Mutating a nanobody against a Pseudoalteromonas STAS/SEC14 domain protein

A tyrosine on one of the target's helices, among alanine, isoleucine and other nonpolar neighbors, marks the site studied here. The target is a STAS/SEC14 domain-containing protein from an unclassified Pseudoalteromonas, and the binder is a 118-residue nanobody. All structures are models, so read every effect on binding as a prediction and none as a measurement.

Target sequence: MFKPHGEWFYKISPPCVFIEFRGCVNKEAFVDFTNKIADEITGNSIKNLHHLIINVKQFELATAESVHIAKAYFETVKSRGYKQVDYVAPNSVAQSLIESVWKDSGLKVTFHKDINSFLEINPQCEEMRAWLESAT

Starting nanobody: QVQLQESGGGLVQPGGSLRLSCAASGSISNLYFIGWYRQVPGKERELVATITNDGETFFADSARGRFTISRGNAKNTVYLQMNNLKPEDTAVYYCWSLTIGPKLPETWGQGTQVTVSS

Numbering runs sequentially along each chain, without an antibody scheme. That tyrosine is target Y73, and the starting nanobody meets it with L104 from CDR3, the third of its binding loops. Nearby, binder F33 lies against target H68, I69 and A72, while binder K103 and E106 form salt bridges with target D39 and K27. Mutations always belong to the binder. Each candidate is built on and compared with the working design, the best one so far.

1. We begin with E56D/L104Y/P105V, for which predicted binding worsens sharply. In the starting design, L104 nestles among target F30, V31, T34 and Y73, while P105 only grazes target N35 and E56 in CDR2 has no stable partner. The candidate cannot be placed reliably on the target. Tyrosine may be too bulky for the leucine's niche, but the three mutations cannot be separated. We keep the starting design.

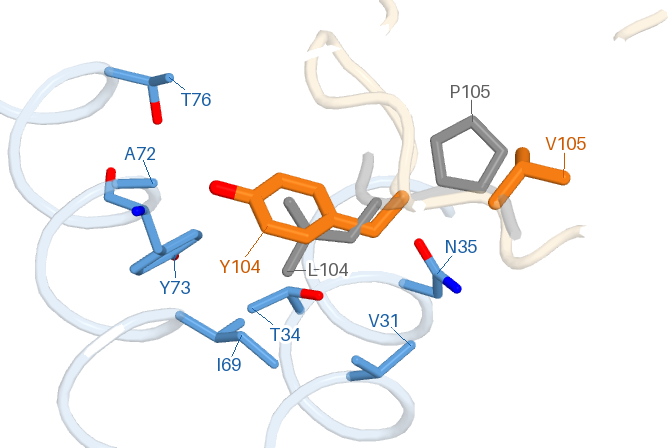
L104Y and P105V near target V31, T34, N35 and Y73, with old side chains gray, new ones orange and target residues blue. In every panel, a dashed line is a polar contact in that particular model; the text goes by what most predictions agree on, which may be fewer bonds.

2. Y32L/F58Y/L104H: predicted binding deteriorates greatly versus the working design. The original Y32 in CDR1 rests on target A72, and F58 in CDR2 on target A64. Again there is no trustworthy pose from which to read new contacts. Both candidates so far replace L104 with a polar ring, which casts suspicion on that position. Nothing is kept.

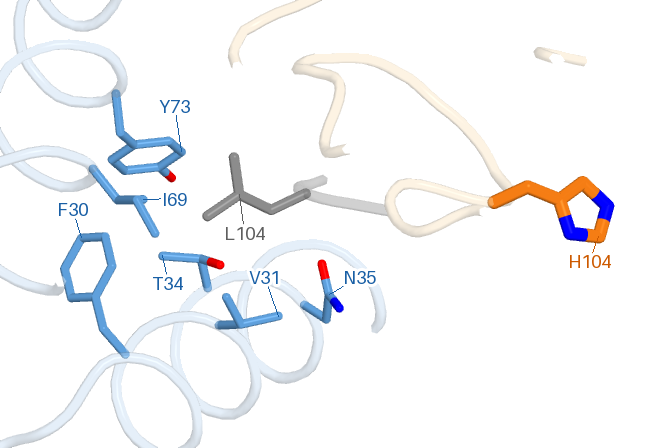
L104H, overlaid on the earlier design's pose, near target F30, V31, T34 and Y73.

3. Introduce I100L/K103R and you get an improvement in predicted binding. In CDR3, I100 touches target A72, whereas leucine, branching farther from the backbone, also reaches Y73 and T76. R103 retains the salt bridge to target D39 and the contact with N35, but gives up A38. Broader nonpolar contact and arginine's ability to hydrogen-bond to a carboxylate could each contribute. Both mutations enter the working design.

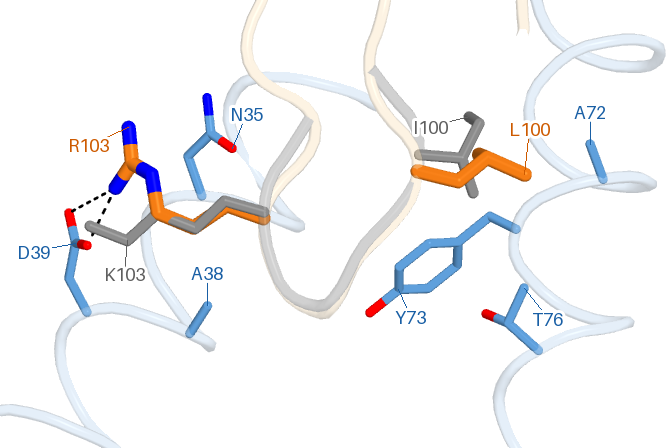
K103R and I100L with target N35, D39, A72, Y73 and T76.

4. If G101T/P105V were made, binding would probably be about unchanged. G101 in CDR3 only brushes target Y73, while threonine settles against T76, and the backbone of binder L100 gains a hydrogen bond to target R80. However, V105 has no lasting contact, and binder L104 loses target T34. The gains and losses may cancel, and the working design stays as it is.

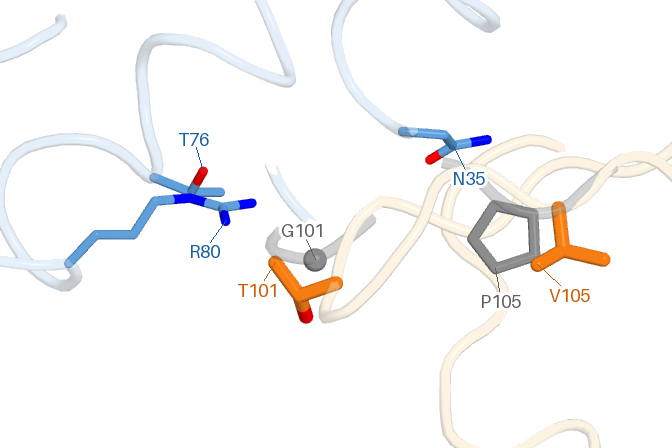
G101T and P105V with target N35, T76 and R80.

5. The binder bearing W96F/L100F/G101W is predicted to underperform the working design by a wide margin. Beforehand, W96 in CDR3 touches target I69, and L100 spans target A72, Y73 and T76. Afterward, no dependable pose emerges. Large rings at 100 and 101 may crowd the loop against the helix, though shrinking W96 could also matter. We discard the candidate.

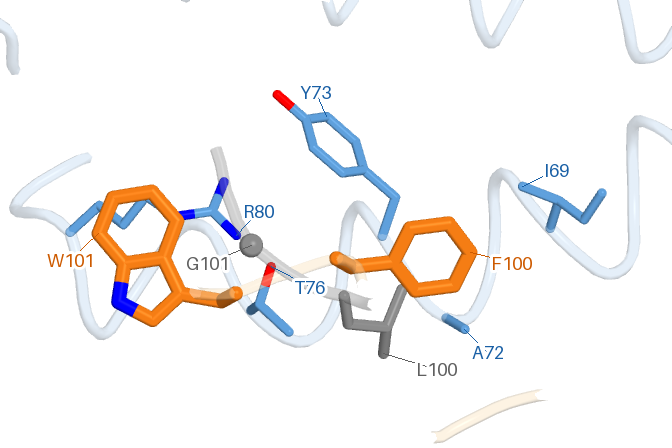
L100F and G101W, overlaid on the earlier design's pose, near target A72, Y73, T76 and R80.

6. In the modeled complex, F58V/L104M is an affinity-reducing change. V58 still meets target A64 and H68. Methionine at 104 keeps target T34 and Y73 but trades F30 and V31 for I69 and A72, and the backbone hydrogen bond to N35 disappears. Binder F33, Y37 and W96 also lose contacts, although E44 and E56 gain some. Hydrophobicity alone seems insufficient at 104, and neither mutation is kept.

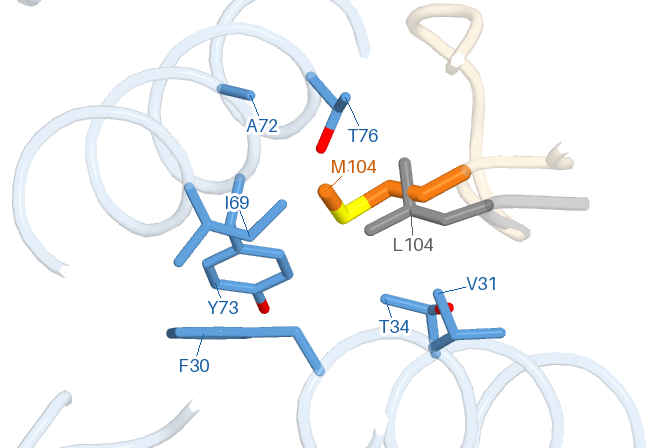
L104M among target F30, V31, T34, I69, A72 and Y73.

7. Next comes P105I, with which predicted binding improves. Proline only skims target N35, and isoleucine makes no persistent contact at all. Elsewhere, binder framework residue Y37 picks up target F2. The contacts at 105 do not explain the gain. A change in the shape of CDR3 is possible, although valine here brought no net benefit alongside G101T. I105 is carried forward.

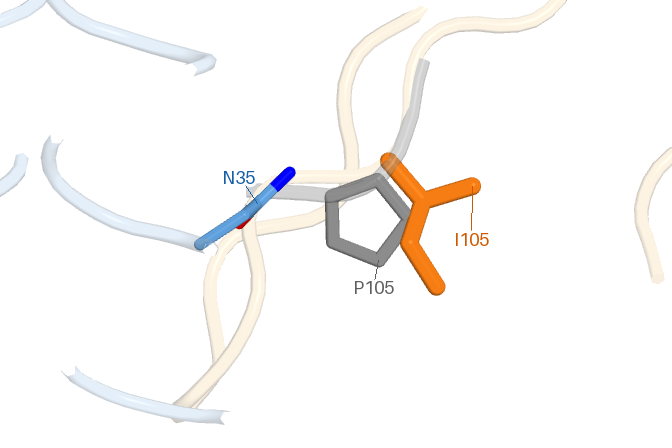
P105I beside target N35.

8. Y32L/F33W: predicted binding falls far below that of the working design. F33 covers target H68, I69 and A72, but the larger tryptophan holds only A72. L32 loses the tyrosine's contact with that same alanine, and binder L100 shifts from target A72 toward T76. The wider ring may be unable to lie as closely along the helix. We keep neither mutation.

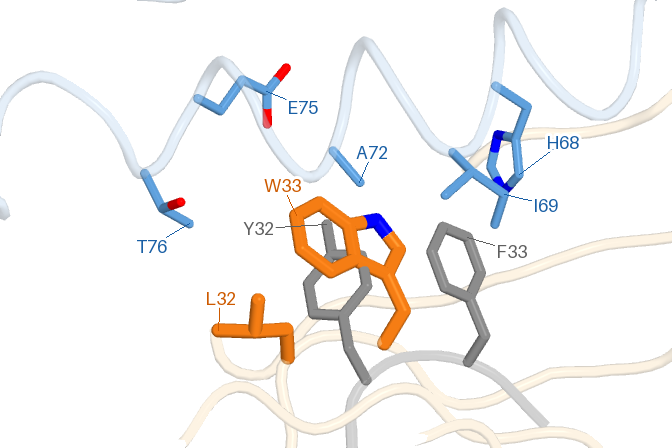
F33W and Y32L facing target H68, I69, A72 and T76.

9. Make T50N/F58L and the result is better predicted binding. In CDR2, asparagine preserves the threonine's hydrogen bond to target H68. Leucine keeps target A64 and H68 and adds E65, while binder Y37 lets go of target F2. Leucine may follow this stretch of helix better than a rigid ring does, though the pair is tested together. Both mutations join the working design.

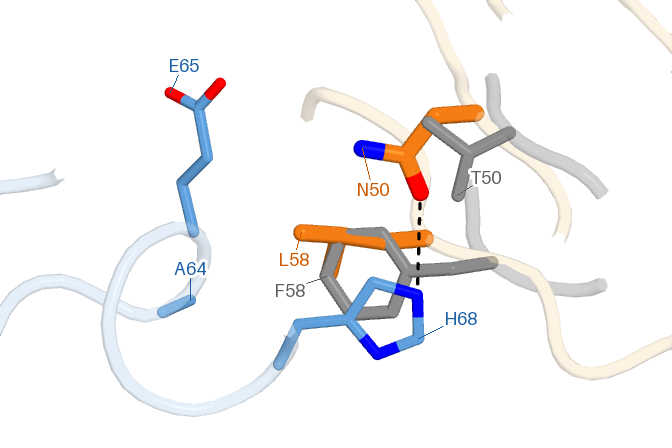
F58L and T50N against target A64, E65 and H68.

10. With N50T/T52S, binding would probably stay much the same. The restored threonine at 50 also hydrogen-bonds to target H68. Serine at 52 loses a faint contact with that histidine, and binder W96 gains target K27. Since reverting position 50 appears to cost little, F58L is the likelier source of the previous gain. The working design is unchanged.

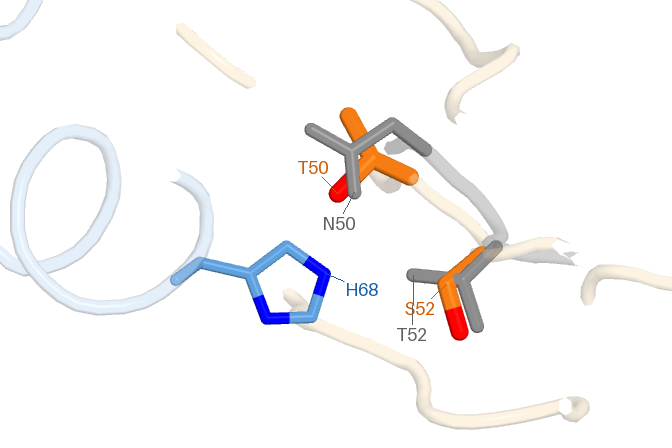
N50T and T52S near target H68.

11. The nanobody carrying Y32L/F33I/T52S is predicted to outperform the working design. I33 maintains the phenylalanine's contacts with target H68, I69 and A72. L32 exchanges firm contact with A72 for light touches on A72, Y73 and T76, and S52 remains marginal at H68. Binder L100 trades target A72 for Y73. Binder E56 gains a salt bridge to target K71, although binder D54 now lies near the like charge of target D104.

Smaller CDR1 side chains may let the neighboring loops settle differently. Y32L also appeared in candidate 8, so the contrast points toward tryptophan as the problem there. All three mutations are carried forward.

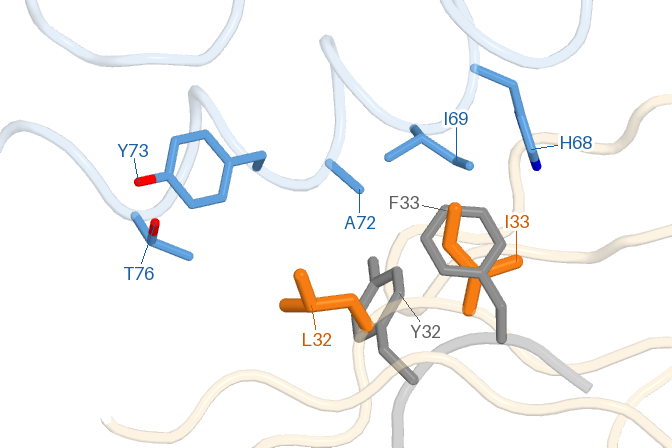
F33I and Y32L along target H68, I69, A72, Y73 and T76.

12. For the complex, D54I/E56Q/L98E is predicted to reduce affinity. Isoleucine removes the CDR2 charge near target E75 and D104 and touches both, along with K71. Q56 replaces the salt bridge to K71 with a hydrogen bond. E98 in CDR3 gains a salt bridge to target K27, but puts a charge against nonpolar I69, where leucine sat.

Binder L32 and N53 gain contacts, yet I33 loses target H68 and A72, and Y37 loses its hydrogen bond to target E65. Local gains apparently fail to offset the disturbance, and we drop the candidate.

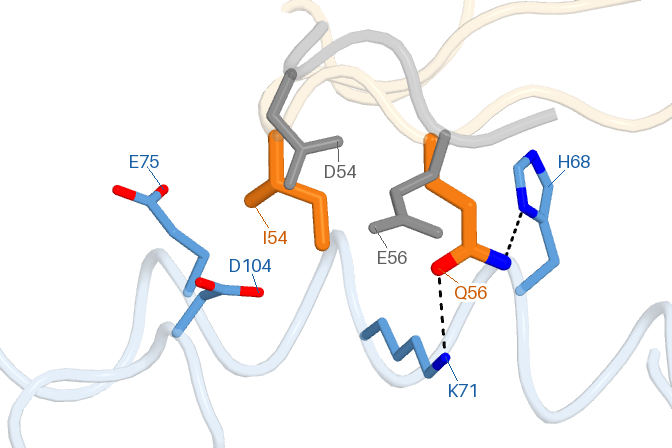
D54I and E56Q near target K71, E75 and D104.

13. Now consider R103H/L104Y, for which predicted binding worsens greatly. Histidine, usually uncharged, offers target D39 a hydrogen bond in place of a salt bridge, though it adds contact with A38. Y104 keeps the backbone bond to target N35 but misses F30. Binder L100 loses target Y73 and T76, and E44 loses its bond to the backbone of target M1. Lost charge and added bulk are both plausible causes. Neither mutation is retained.

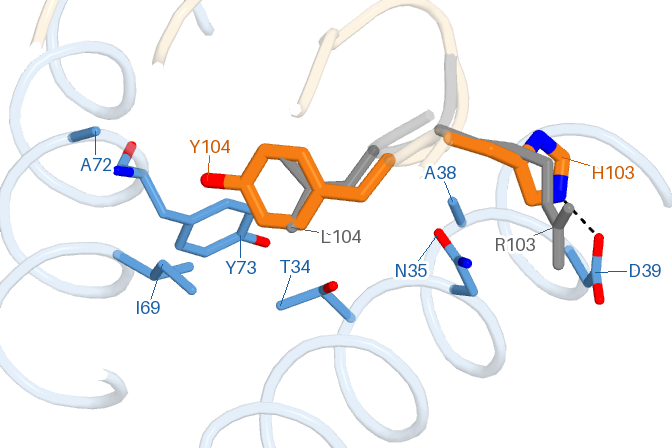
L104Y and R103H near target T34, N35, D39 and Y73.

14. L32Y/L58M: predicted binding declines steeply against the working design. M58 meets the same target residues as leucine: A64, E65 and H68. The restored Y32 returns to target A72, as does binder L100, but I33 loses H68 and A72, and E44 loses its bond to target M1. Positions 32 and 33 may work as a pair, although a cost from the flexible methionine cannot be excluded. We keep both leucines.

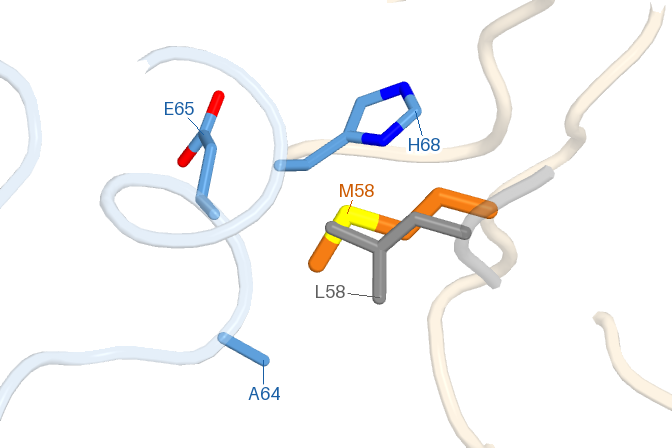
L58M against target A64, E65 and H68.

15. Introduce L58E/L104V and you get a large decline in predicted binding. The shorter valine retains target V31, Y73 and the backbone bond to N35, but no longer reaches F30 or T34. E58 still touches target A64 and H68 and hydrogen-bonds to the backbone of E65, itself acidic. Binder L47 and E44 lose contacts too. An underfilled niche and a poorly placed charge may both contribute, and the candidate is set aside.

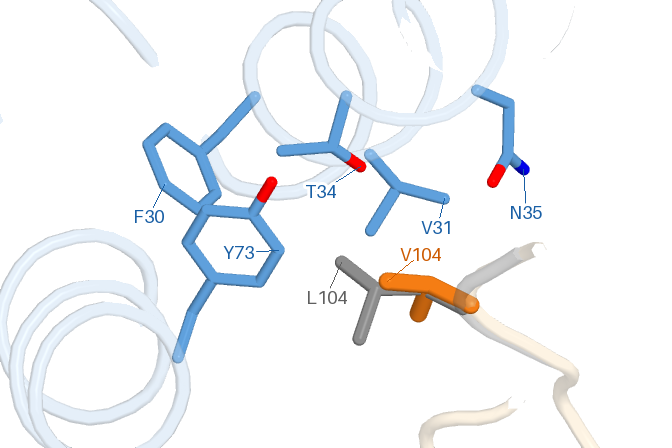
L104V among target F30, V31, T34, N35 and Y73.

16. If L31I/N50T/D54G were made, binding would probably hold steady. Position 31 in CDR1 has no regular partner with either side chain. T50 hydrogen-bonds to target H68, which N50 by now only grazes. Glycine removes the charge near target E75 and D104, but the salt bridge from binder E56 to target K71 also goes. These effects may balance, and the working design stands.

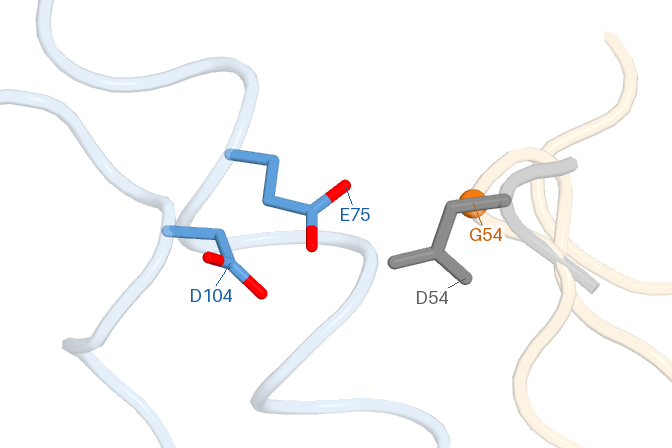
D54G near target E75 and D104.

17. The binder with L32K/R103P is predicted to fall far short of the working design. K32 touches target A72 and T76 only lightly and loses Y73. Proline keeps target N35 but abandons D39, while binder P102 gains target R80. Losing the salt bridge and constraining the backbone beside L104 are plausible costs, though the lysine may share the blame. We keep neither.

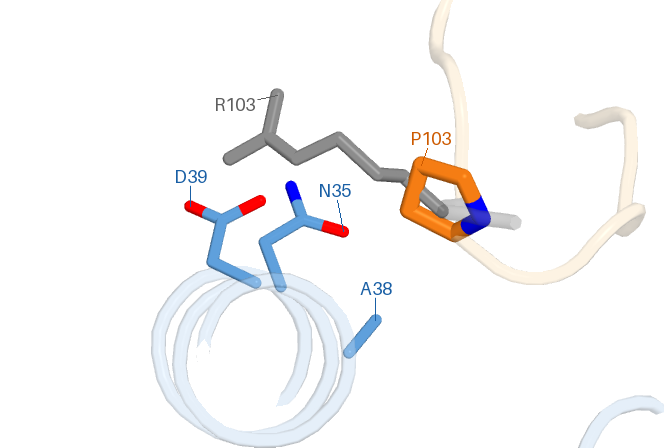
R103P near target N35, A38 and D39.

18. In the modeled complex, D54W/L98G strongly reduces affinity. Tryptophan replaces the unfavorable charge with contacts to target A72, E75 and T76. Glycine, however, gives up the leucine's hold on target I69. Binder L104 slips from target F30 and Y73, and E44 loses its bond to target M1. New surface at CDR2 apparently cannot compensate for a loosened CDR3, and the candidate is dropped.

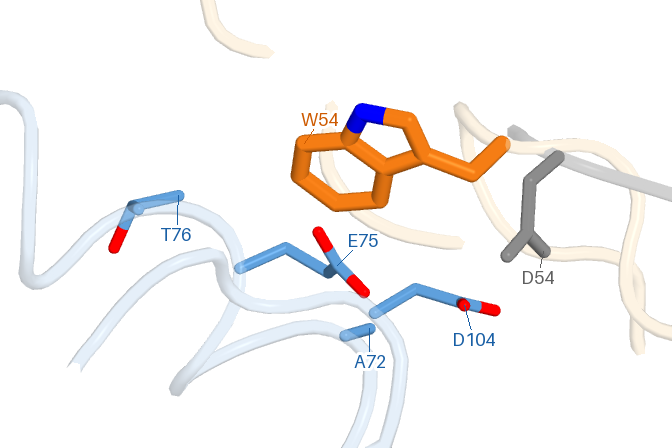
D54W near target A72, E75, T76 and D104.

The best design overall is candidate 11, which carries Y32L/F33I/T50N/T52S/F58L/I100L/K103R/P105I relative to the start. Its interface is modeled with confidence, and it is predicted to bind far better than the starting nanobody.

Final nanobody: QVQLQESGGGLVQPGGSLRLSCAASGSISNLLIIGWYRQVPGKERELVANISNDGETLFADSARGRFTISRGNAKNTVYLQMNNLKPEDTAVYYCWSLTLGPRLIETWGQGTQVTVSS

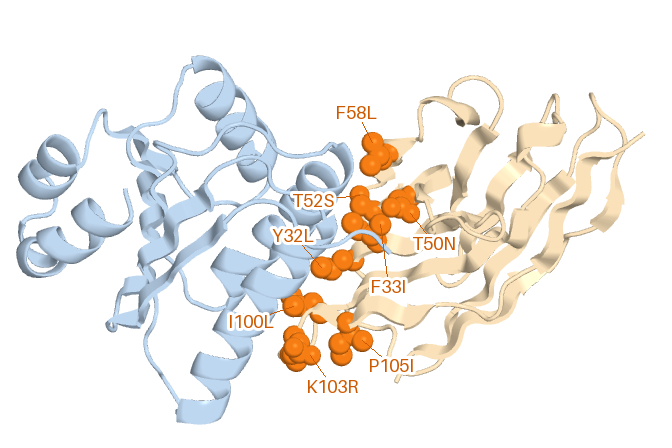
The whole final complex, with the target pale blue, the binder pale orange and side chains that differ from the start as orange spheres.

For this target, the predictions favor moderately sized, branched nonpolar side chains along the helices. Binder L104 fits against target F30, V31, T34 and Y73, with its backbone bonded to N35. Every candidate that replaces it fares worse, though each also carries other mutations. The models likewise favor L100 at target Y73 and T76, L98 at I69, I33 across H68, I69 and A72 with L32 beside it, and L58 along A64, E65 and H68. Isoleucine is favored over proline at 105, despite having no direct contact.

Around these, the favored design pairs complementary charges: binder R103 with target D39, E106 with K27, and E56 with K71. Its framework contributes too, with Y37 hydrogen-bonded to target E65 and E44 to the backbone of target M1. Position 50 appears to accept threonine or asparagine.

The predictions argue against large rings at 33, 100 and 104, shortening L104 or L98, placing acids at 58 or 98, and removing the positive charge at 103. Binder D54 remains near like charges, but no candidate that replaces it improves predicted binding. The models favor keeping the central packing intact over adding contacts at its edge.